A binder to this site on the DUF4440 domain-containing protein of Lactiplantibacillus faced two chemical demands. The strands and loops there presented aromatic and aliphatic side chains to be shielded from water, but among them lay hydroxyl and backbone groups that are costly to bury without a hydrogen-bond partner. A nanobody was altered against this surface by a script, one substitution at a time, and each mutant was compared with the current lead, the best design up to that point. All structures and changes in binding came from computation, not from experiment.

Target sequence: MTNKDVLALYRTYNQAMAARDVVTLNHLLTPSFTLTHMTGYQQSRAEWLSQIKDGTMGYQASKEHHVTIDQIDTAHWHLVGQNLVTASVYGGAVQDWPLTSEMQLAVVNGQLQILTAVVTTY

Starting nanobody: QVQLQESGGGLVQAGGSLRLSCAASGTIYNIIVMGWYRQAPGKERELVAGIDPFGRADYADSVKGRFTISRDNAKNTVYLQMNSLKPEDTAVYYCAVGTSLRRPGTYEYDYWGQGTQVTVSS

The predicted pose of the binder on its target:
Amino acid sequence: MTNKDVLALYRTYNQAMAARDVVTLNHLLTPSFTLTHMTGYQQSRAEWLSQIKDGTMGYQASKEHHVTIDQIDTAHWHLVGQNLVTASVYGGAVQDWPLTSEMQLAVVNGQLQILTAVVTTY
Amino acid sequence: QVQLQESGGGLVQAGGSLRLSCAASGTIYNIIVMGWYRQAPGKERELVAGIDPFGRADYADSVKGRFTISRDNAKNTVYLQMNSLKPEDTAVYYCAVGTSLRRPGTYEYDYWGQGTQVTVSS
């Protein structure tokens, strides 16, 4: 696994999110995955994917602006990605959100997966 | 830019109730947090309550159990239901919004309304 594999996974993650493809997202995320939103609201994998499926987290598009990848060891990476995300959140108007995602990634049983995502704005 | 219009202030007897509202308009991308500040004569402006897009609310200790903040994401409108009002609640109440967060859970307010007077008679 290289930084190129991590970048490809990040791009697949953003494409799946924008397409509301929860099946693909489920495969990219560890069972204990959490997403922490910019306000400190933390969601489990199950809660976040359920809300994508029902449109409560109404993602529509994600445009990549910048990605930094640091390999921590042979099986762990840290990624900071900046994407302009088009979404309706909890019934709000569709808006563009300039989001920074800080991710921890690991190889688990031969598969690269996302352990956590912490979101702020840029 | 964001413009904020408060309404609902007034004069009320102790033990009474008021409901404040504030609509946000203008260039509205990434309104993240909405809230209410107050300033009594001779005192510093203090945060009363804040709410995120997910409906998570936080309150000053002096108002917990008496005040309820809520928001309508579709209308970019925040409300403050103030019950069991006390003379100590007399202040100018300011609507506030935040459009960027660099740390999860750290609310930063960028724009303020002009304020609405709340007067609680004993």

Residues are numbered sequentially along each chain, not by an antibody scheme. In the starting model, the nanobody's CDR1 loop met target residues M38, Q95 and W97, while CDR2 covered T39 and a largely aromatic patch nearby. CDR3 formed backbone hydrogen bonds with target M38 and T121.

The first mutant, F54→T, replaced a CDR2 ring that lay against target H37, Y41, M57, V89 and Y90. Predicted binding was far weaker, and no reliable bound arrangement emerged. A small, partly polar threonine probably could not cover so broad a patch.

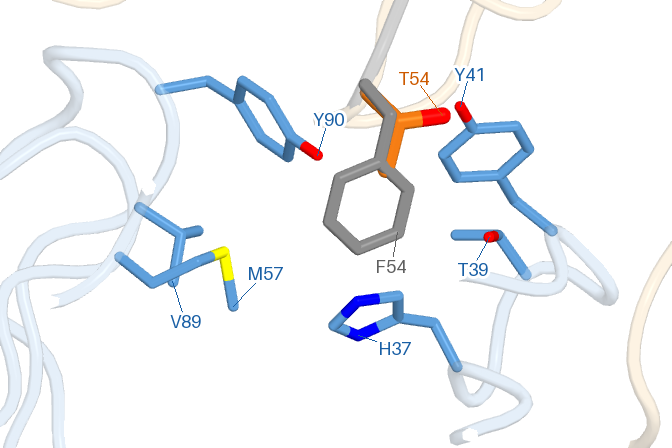
F54→T beside target H37, T39, Y41, M57, V89 and Y90, with the old side chain gray, the new one orange and target residues blue. Dashes in these pictures mark polar contacts in a single prediction; only those that persist from model to model count as bonds in the text.

In CDR1, I32→F enlarged a side chain that rested on target M38. The modelled interface deteriorated severely, leaving the nanobody's placement uncertain. The space beside the methionine may have been too tight for a rigid ring.

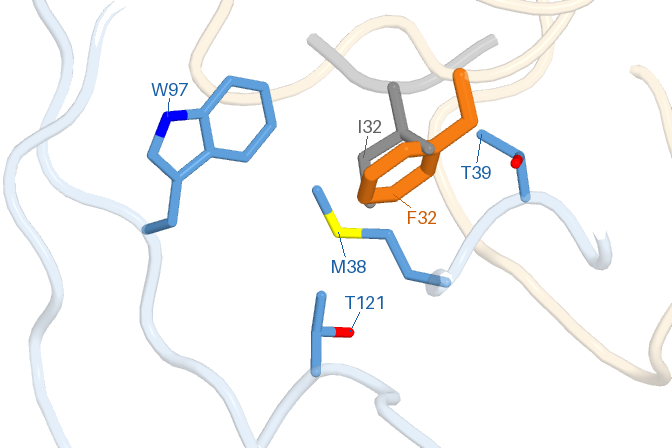
I32→F with target M38, T39, W97 and T121.

F54→R put a charged residue in place of the ring that touched target H37, Y41, M57, V89 and Y90. This mutant was predicted to bind more weakly. Arginine kept only the two tyrosines as partners; elsewhere, binder D52 lost its hydrogen bond to target T39, and binder R56 and L101 lost their packing against Y41 and T39, respectively. A flat guanidinium group can lie against aromatic rings, but it was presumably a poor match for the methionine and valine.

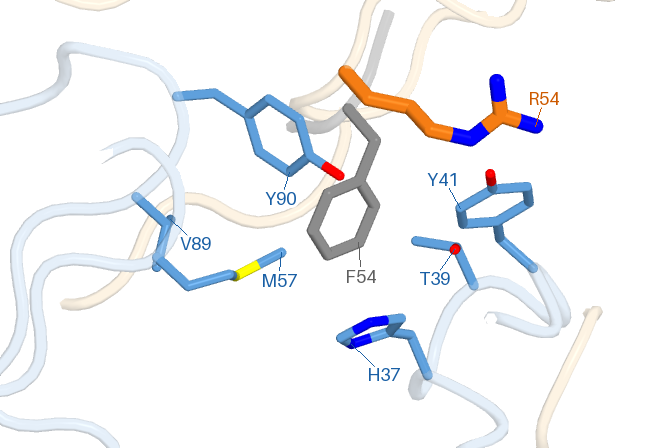
F54→R among target H37, Y41, M57, V89 and Y90.

Y107→F removed the hydroxyl from a CDR3 tyrosine that leaned on target T39. The substitution was expected to enhance affinity, and the mutant became the current lead. Phenylalanine made the same contact, so the contacts alone did not explain the gain. Possibly the hydroxyl had been partly withdrawn from water without finding a partner.

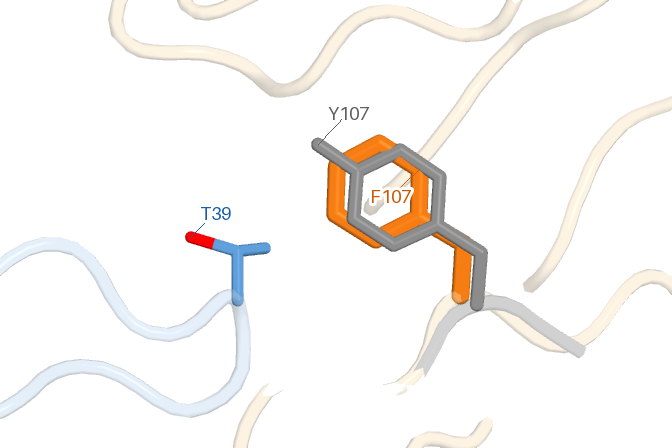
Y107→F next to target T39.

Also in CDR3, P104→L exchanged a proline seated on the target's strand residues V118 and T120. Predicted binding became much weaker, and the complex could not be modelled with confidence. Proline restricts the backbone and presents a compact surface, so leucine may have loosened the loop, crowded the strand, or both.

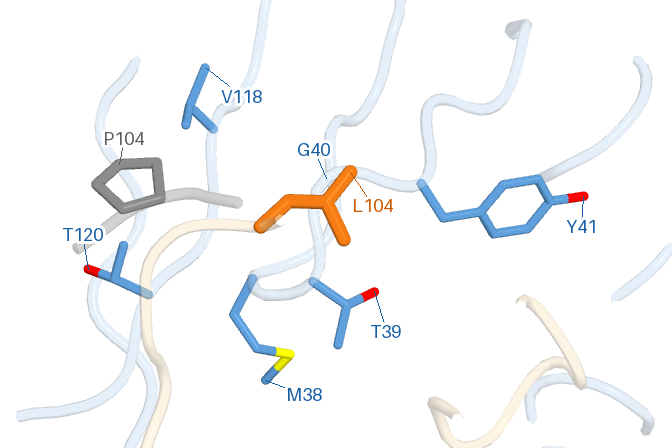
P104→L laid onto the earlier design's pose, near target M38, T39, V118 and T120.

D52→H altered the CDR2 aspartate that both touched and hydrogen-bonded to target T39. It was expected to reduce affinity sharply. No dependable binding geometry was found, perhaps because the bulkier imidazole could not reproduce the short carboxylate's approach to the threonine.

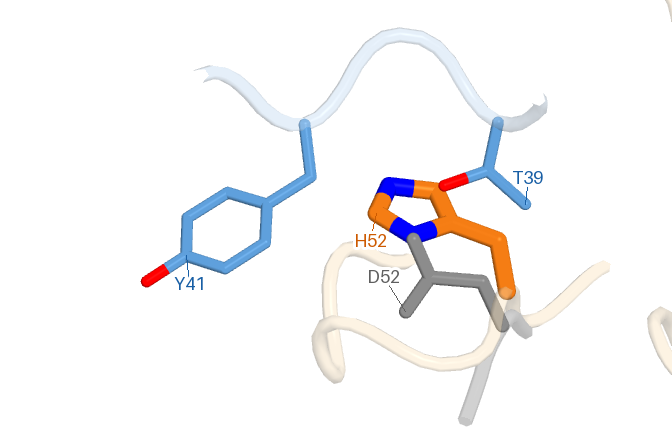
D52→H superimposed on the earlier design's pose, with target T39 and Y41.

I32→V trimmed one carbon from the CDR1 isoleucine, which in the current lead touched target W97 as well as M38. The mutant was predicted to bind far more weakly and had no well-defined position on the target. Together with the phenylalanine result, this suggested a narrow size requirement, with valine too short and the ring too bulky.

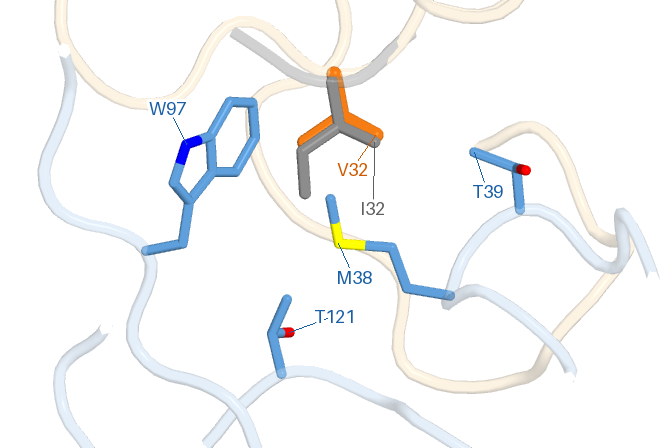
I32→V with target M38, T39, W97 and T121.

P53→L replaced a CDR2 proline that only grazed target T39, V89 and Y90. The modelled interface improved, and L53 joined F107 in the current lead. Leucine packed against target V89 and W97, while binder N30 gained a hydrogen bond to the backbone of target D96. The longer side chain probably reached nonpolar surface that proline had left underused.

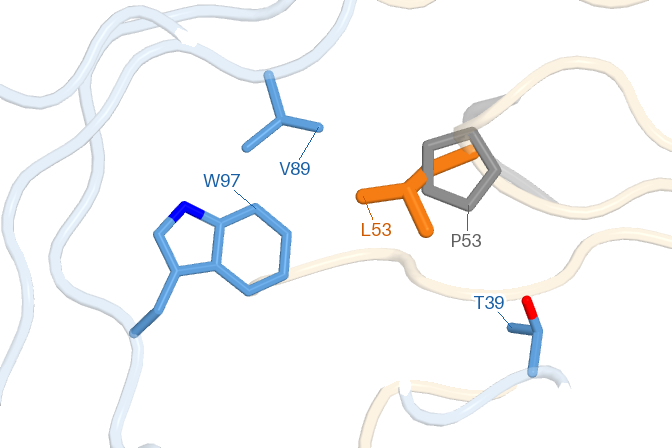
P53→L facing target T39, V89 and W97.

Y29→F took the hydroxyl off a CDR1 residue that made only glancing contact with target Q95. Predicted binding was essentially unchanged, and tyrosine was retained. Phenylalanine remained just as peripheral, which suggested that the hydroxyl contributed little.

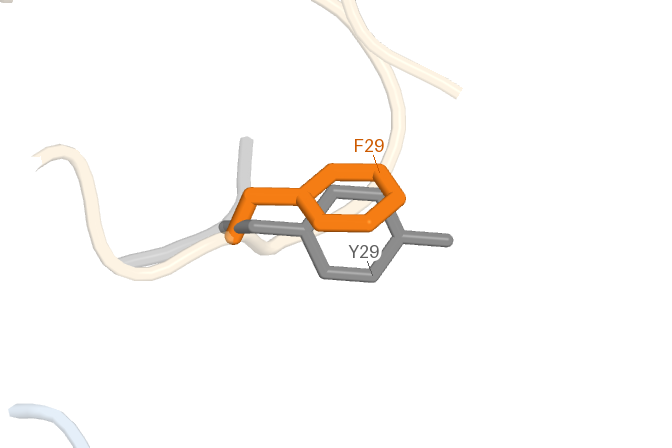
Y29→F, with no target residue close enough to be drawn.

F54→L put an aliphatic side chain in place of the ring, which now contacted target M38 along with H37, Y41, M57, V89 and Y90. The modelled interface deteriorated greatly, and no convincing complex resulted. Hydrophobicity alone was apparently insufficient; the patch seemed to need the breadth and flatness of the ring.

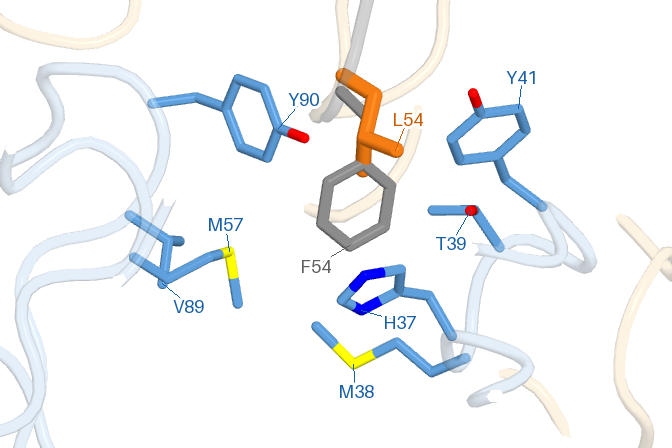
F54→L among target H37, M38, Y41, M57, V89 and Y90.

Y29→H introduced a smaller, more polar ring where the CDR1 tyrosine brushed target Q95. Expected affinity stayed about level, so the current lead stood. Histidine also scarcely reached Q95, consistent with a rim position indifferent to which of these rings it carried.

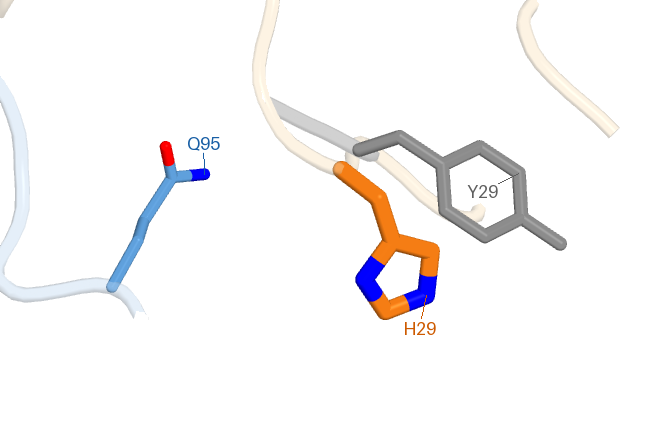
Y29→H near target Q95.

R56→S shortened a CDR2 arginine that lay along target Y41. Predicted binding was weaker. Serine made no persistent contact with the target, and the lost packing against the tyrosine may have contributed, although that need not have been the deciding factor.

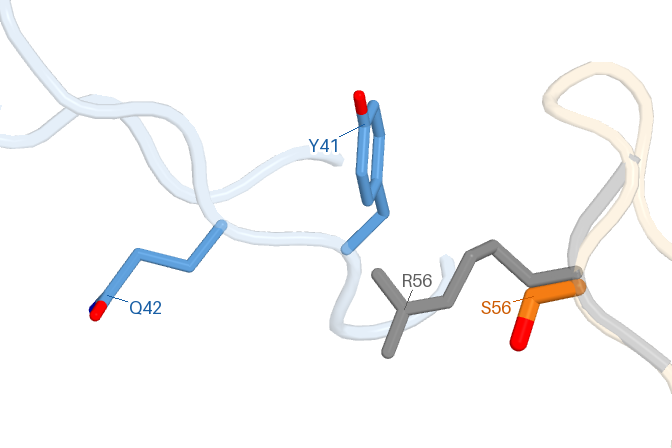
R56→S with target Y41 and Q42.

L53→N placed an amide of similar size where the CDR2 leucine met target V89 and W97. This was expected to reduce affinity greatly, and the nanobody could no longer be placed reliably. An amide would likely pay to shed its water against these largely nonpolar side chains and recover little in return.

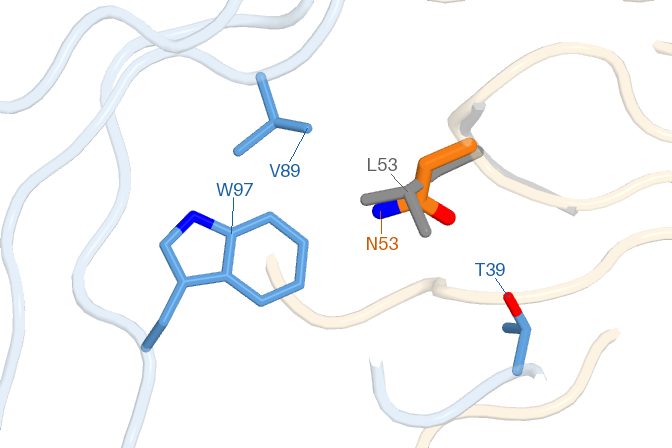
L53→N laid onto the earlier design's pose, beside target T39, V89 and W97.

L53→A cut the same leucine, the partner of target V89 and W97, back to a methyl group. Again the mutant was predicted to bind far more weakly, with no trustworthy bound structure. Lost packing was probably only part of the reason, since the original proline had been tolerated with little contact. Alanine, like asparagine, may have offered neither leucine's nonpolar reach nor proline's restraint on the loop.

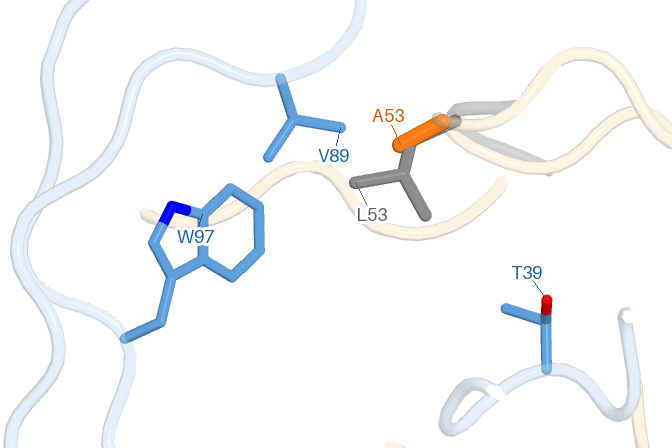
L53→A with target T39, V89 and W97.

F107→W enlarged the CDR3 ring resting on target T39. Predicted binding was stronger, and the mutant, which kept L53, became the current lead. Tryptophan preserved the packing and added a hydrogen bond to the T39 backbone. Its indole NH was apparently placed to reach the carbonyl, whereas phenylalanine had no donor and tyrosine's hydroxyl had made no such bond.

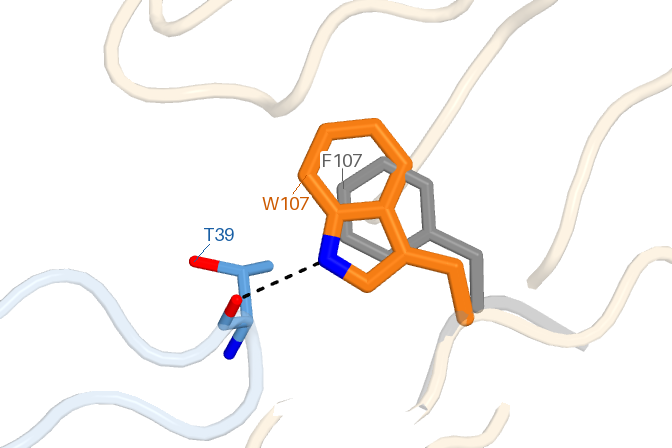
F107→W next to target T39.

R56→G removed altogether the CDR2 side chain that lay against target Y41. The modelled interface was about as good as before, and arginine stayed in the current lead. Glycine, like serine, held no lasting contact with the target, so the contacts did not explain why the two differed. Glycine's backbone freedom might have offset the lost packing in a way serine could not.

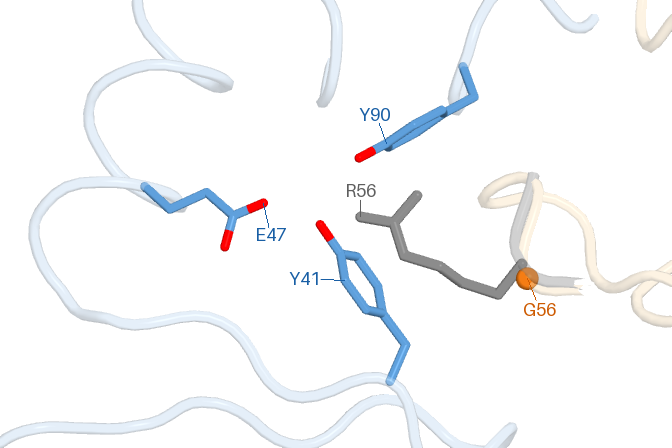
R56→G with target Y41, E47 and Y90.

F54→V set a small, branched side chain in place of the ring spanning target H37, Y41, M57, V89 and Y90. Predicted binding was much weaker. Valine reached only Y41 and Y90, and although binder R56 gained a hydrogen bond to the target's T39 backbone, binder N30 lost its bond to target Q95. Incomplete coverage of the patch was the likely cause. Arginine had kept the same two partners at a smaller cost, perhaps because it was longer and ended in a flat group.

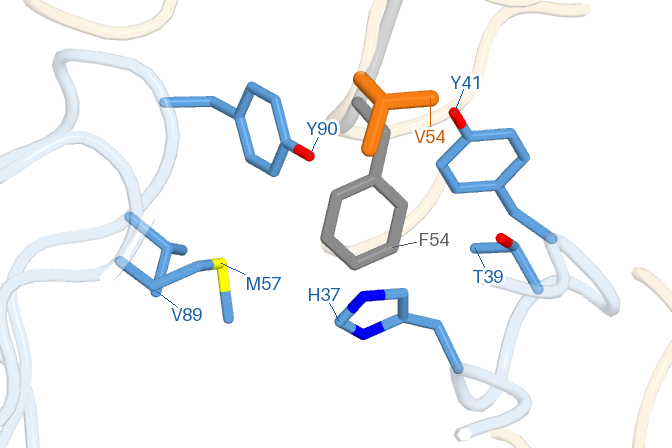
F54→V among target H37, Y41, M57, V89 and Y90.

The best design overall carried P53→L/Y107→W, the latter reached by way of phenylalanine. It was predicted to bind far more tightly than the starting nanobody, and its interface was modelled with confidence.

Final nanobody: QVQLQESGGGLVQAGGSLRLSCAASGTIYNIIVMGWYRQAPGKERELVAGIDLFGRADYADSVKGRFTISRDNAKNTVYLQMNSLKPEDTAVYYCAVGTSLRRPGTWEYDYWGQGTQVTVSS

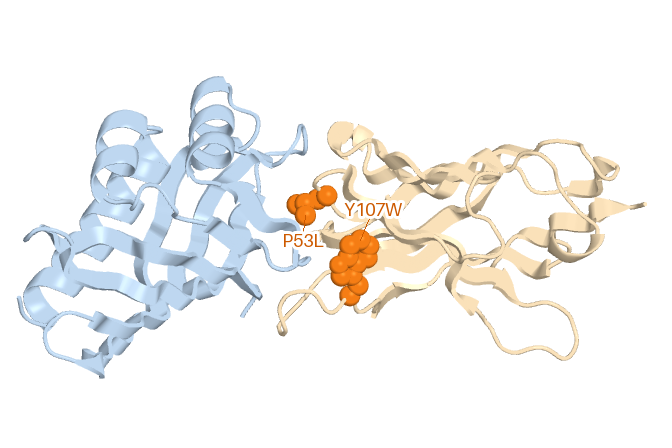
The final complex, with the target pale blue, the binder pale orange and the side chains changed by P53→L/Y107→W as orange spheres.

Taken together, the predictions favored closely fitted nonpolar side chains supported by well-placed hydrogen bonds. In the binder's CDR2, this meant phenylalanine at 54 across target H37, Y41, M57, V89 and Y90, leucine at 53 against target V89 and W97, and aspartate at 52 bonded to target T39. In the other loops, it meant isoleucine at 32 on target M38, proline at 104 on target V118 and T120, and tryptophan at 107, both covering target T39 and bonding to its backbone. Binder N30, N73, S100, L101 and G105 supplied further hydrogen bonds in the final model but were never varied.

The predictions left more latitude at binder position 29, which accepted other rings, and at 56, which tolerated glycine though not serine. They disfavored giving up the ring at 54, shrinking or enlarging the isoleucine at 32, putting alanine or a polar amide at 53, and introducing histidine at 52 or leucine at 104.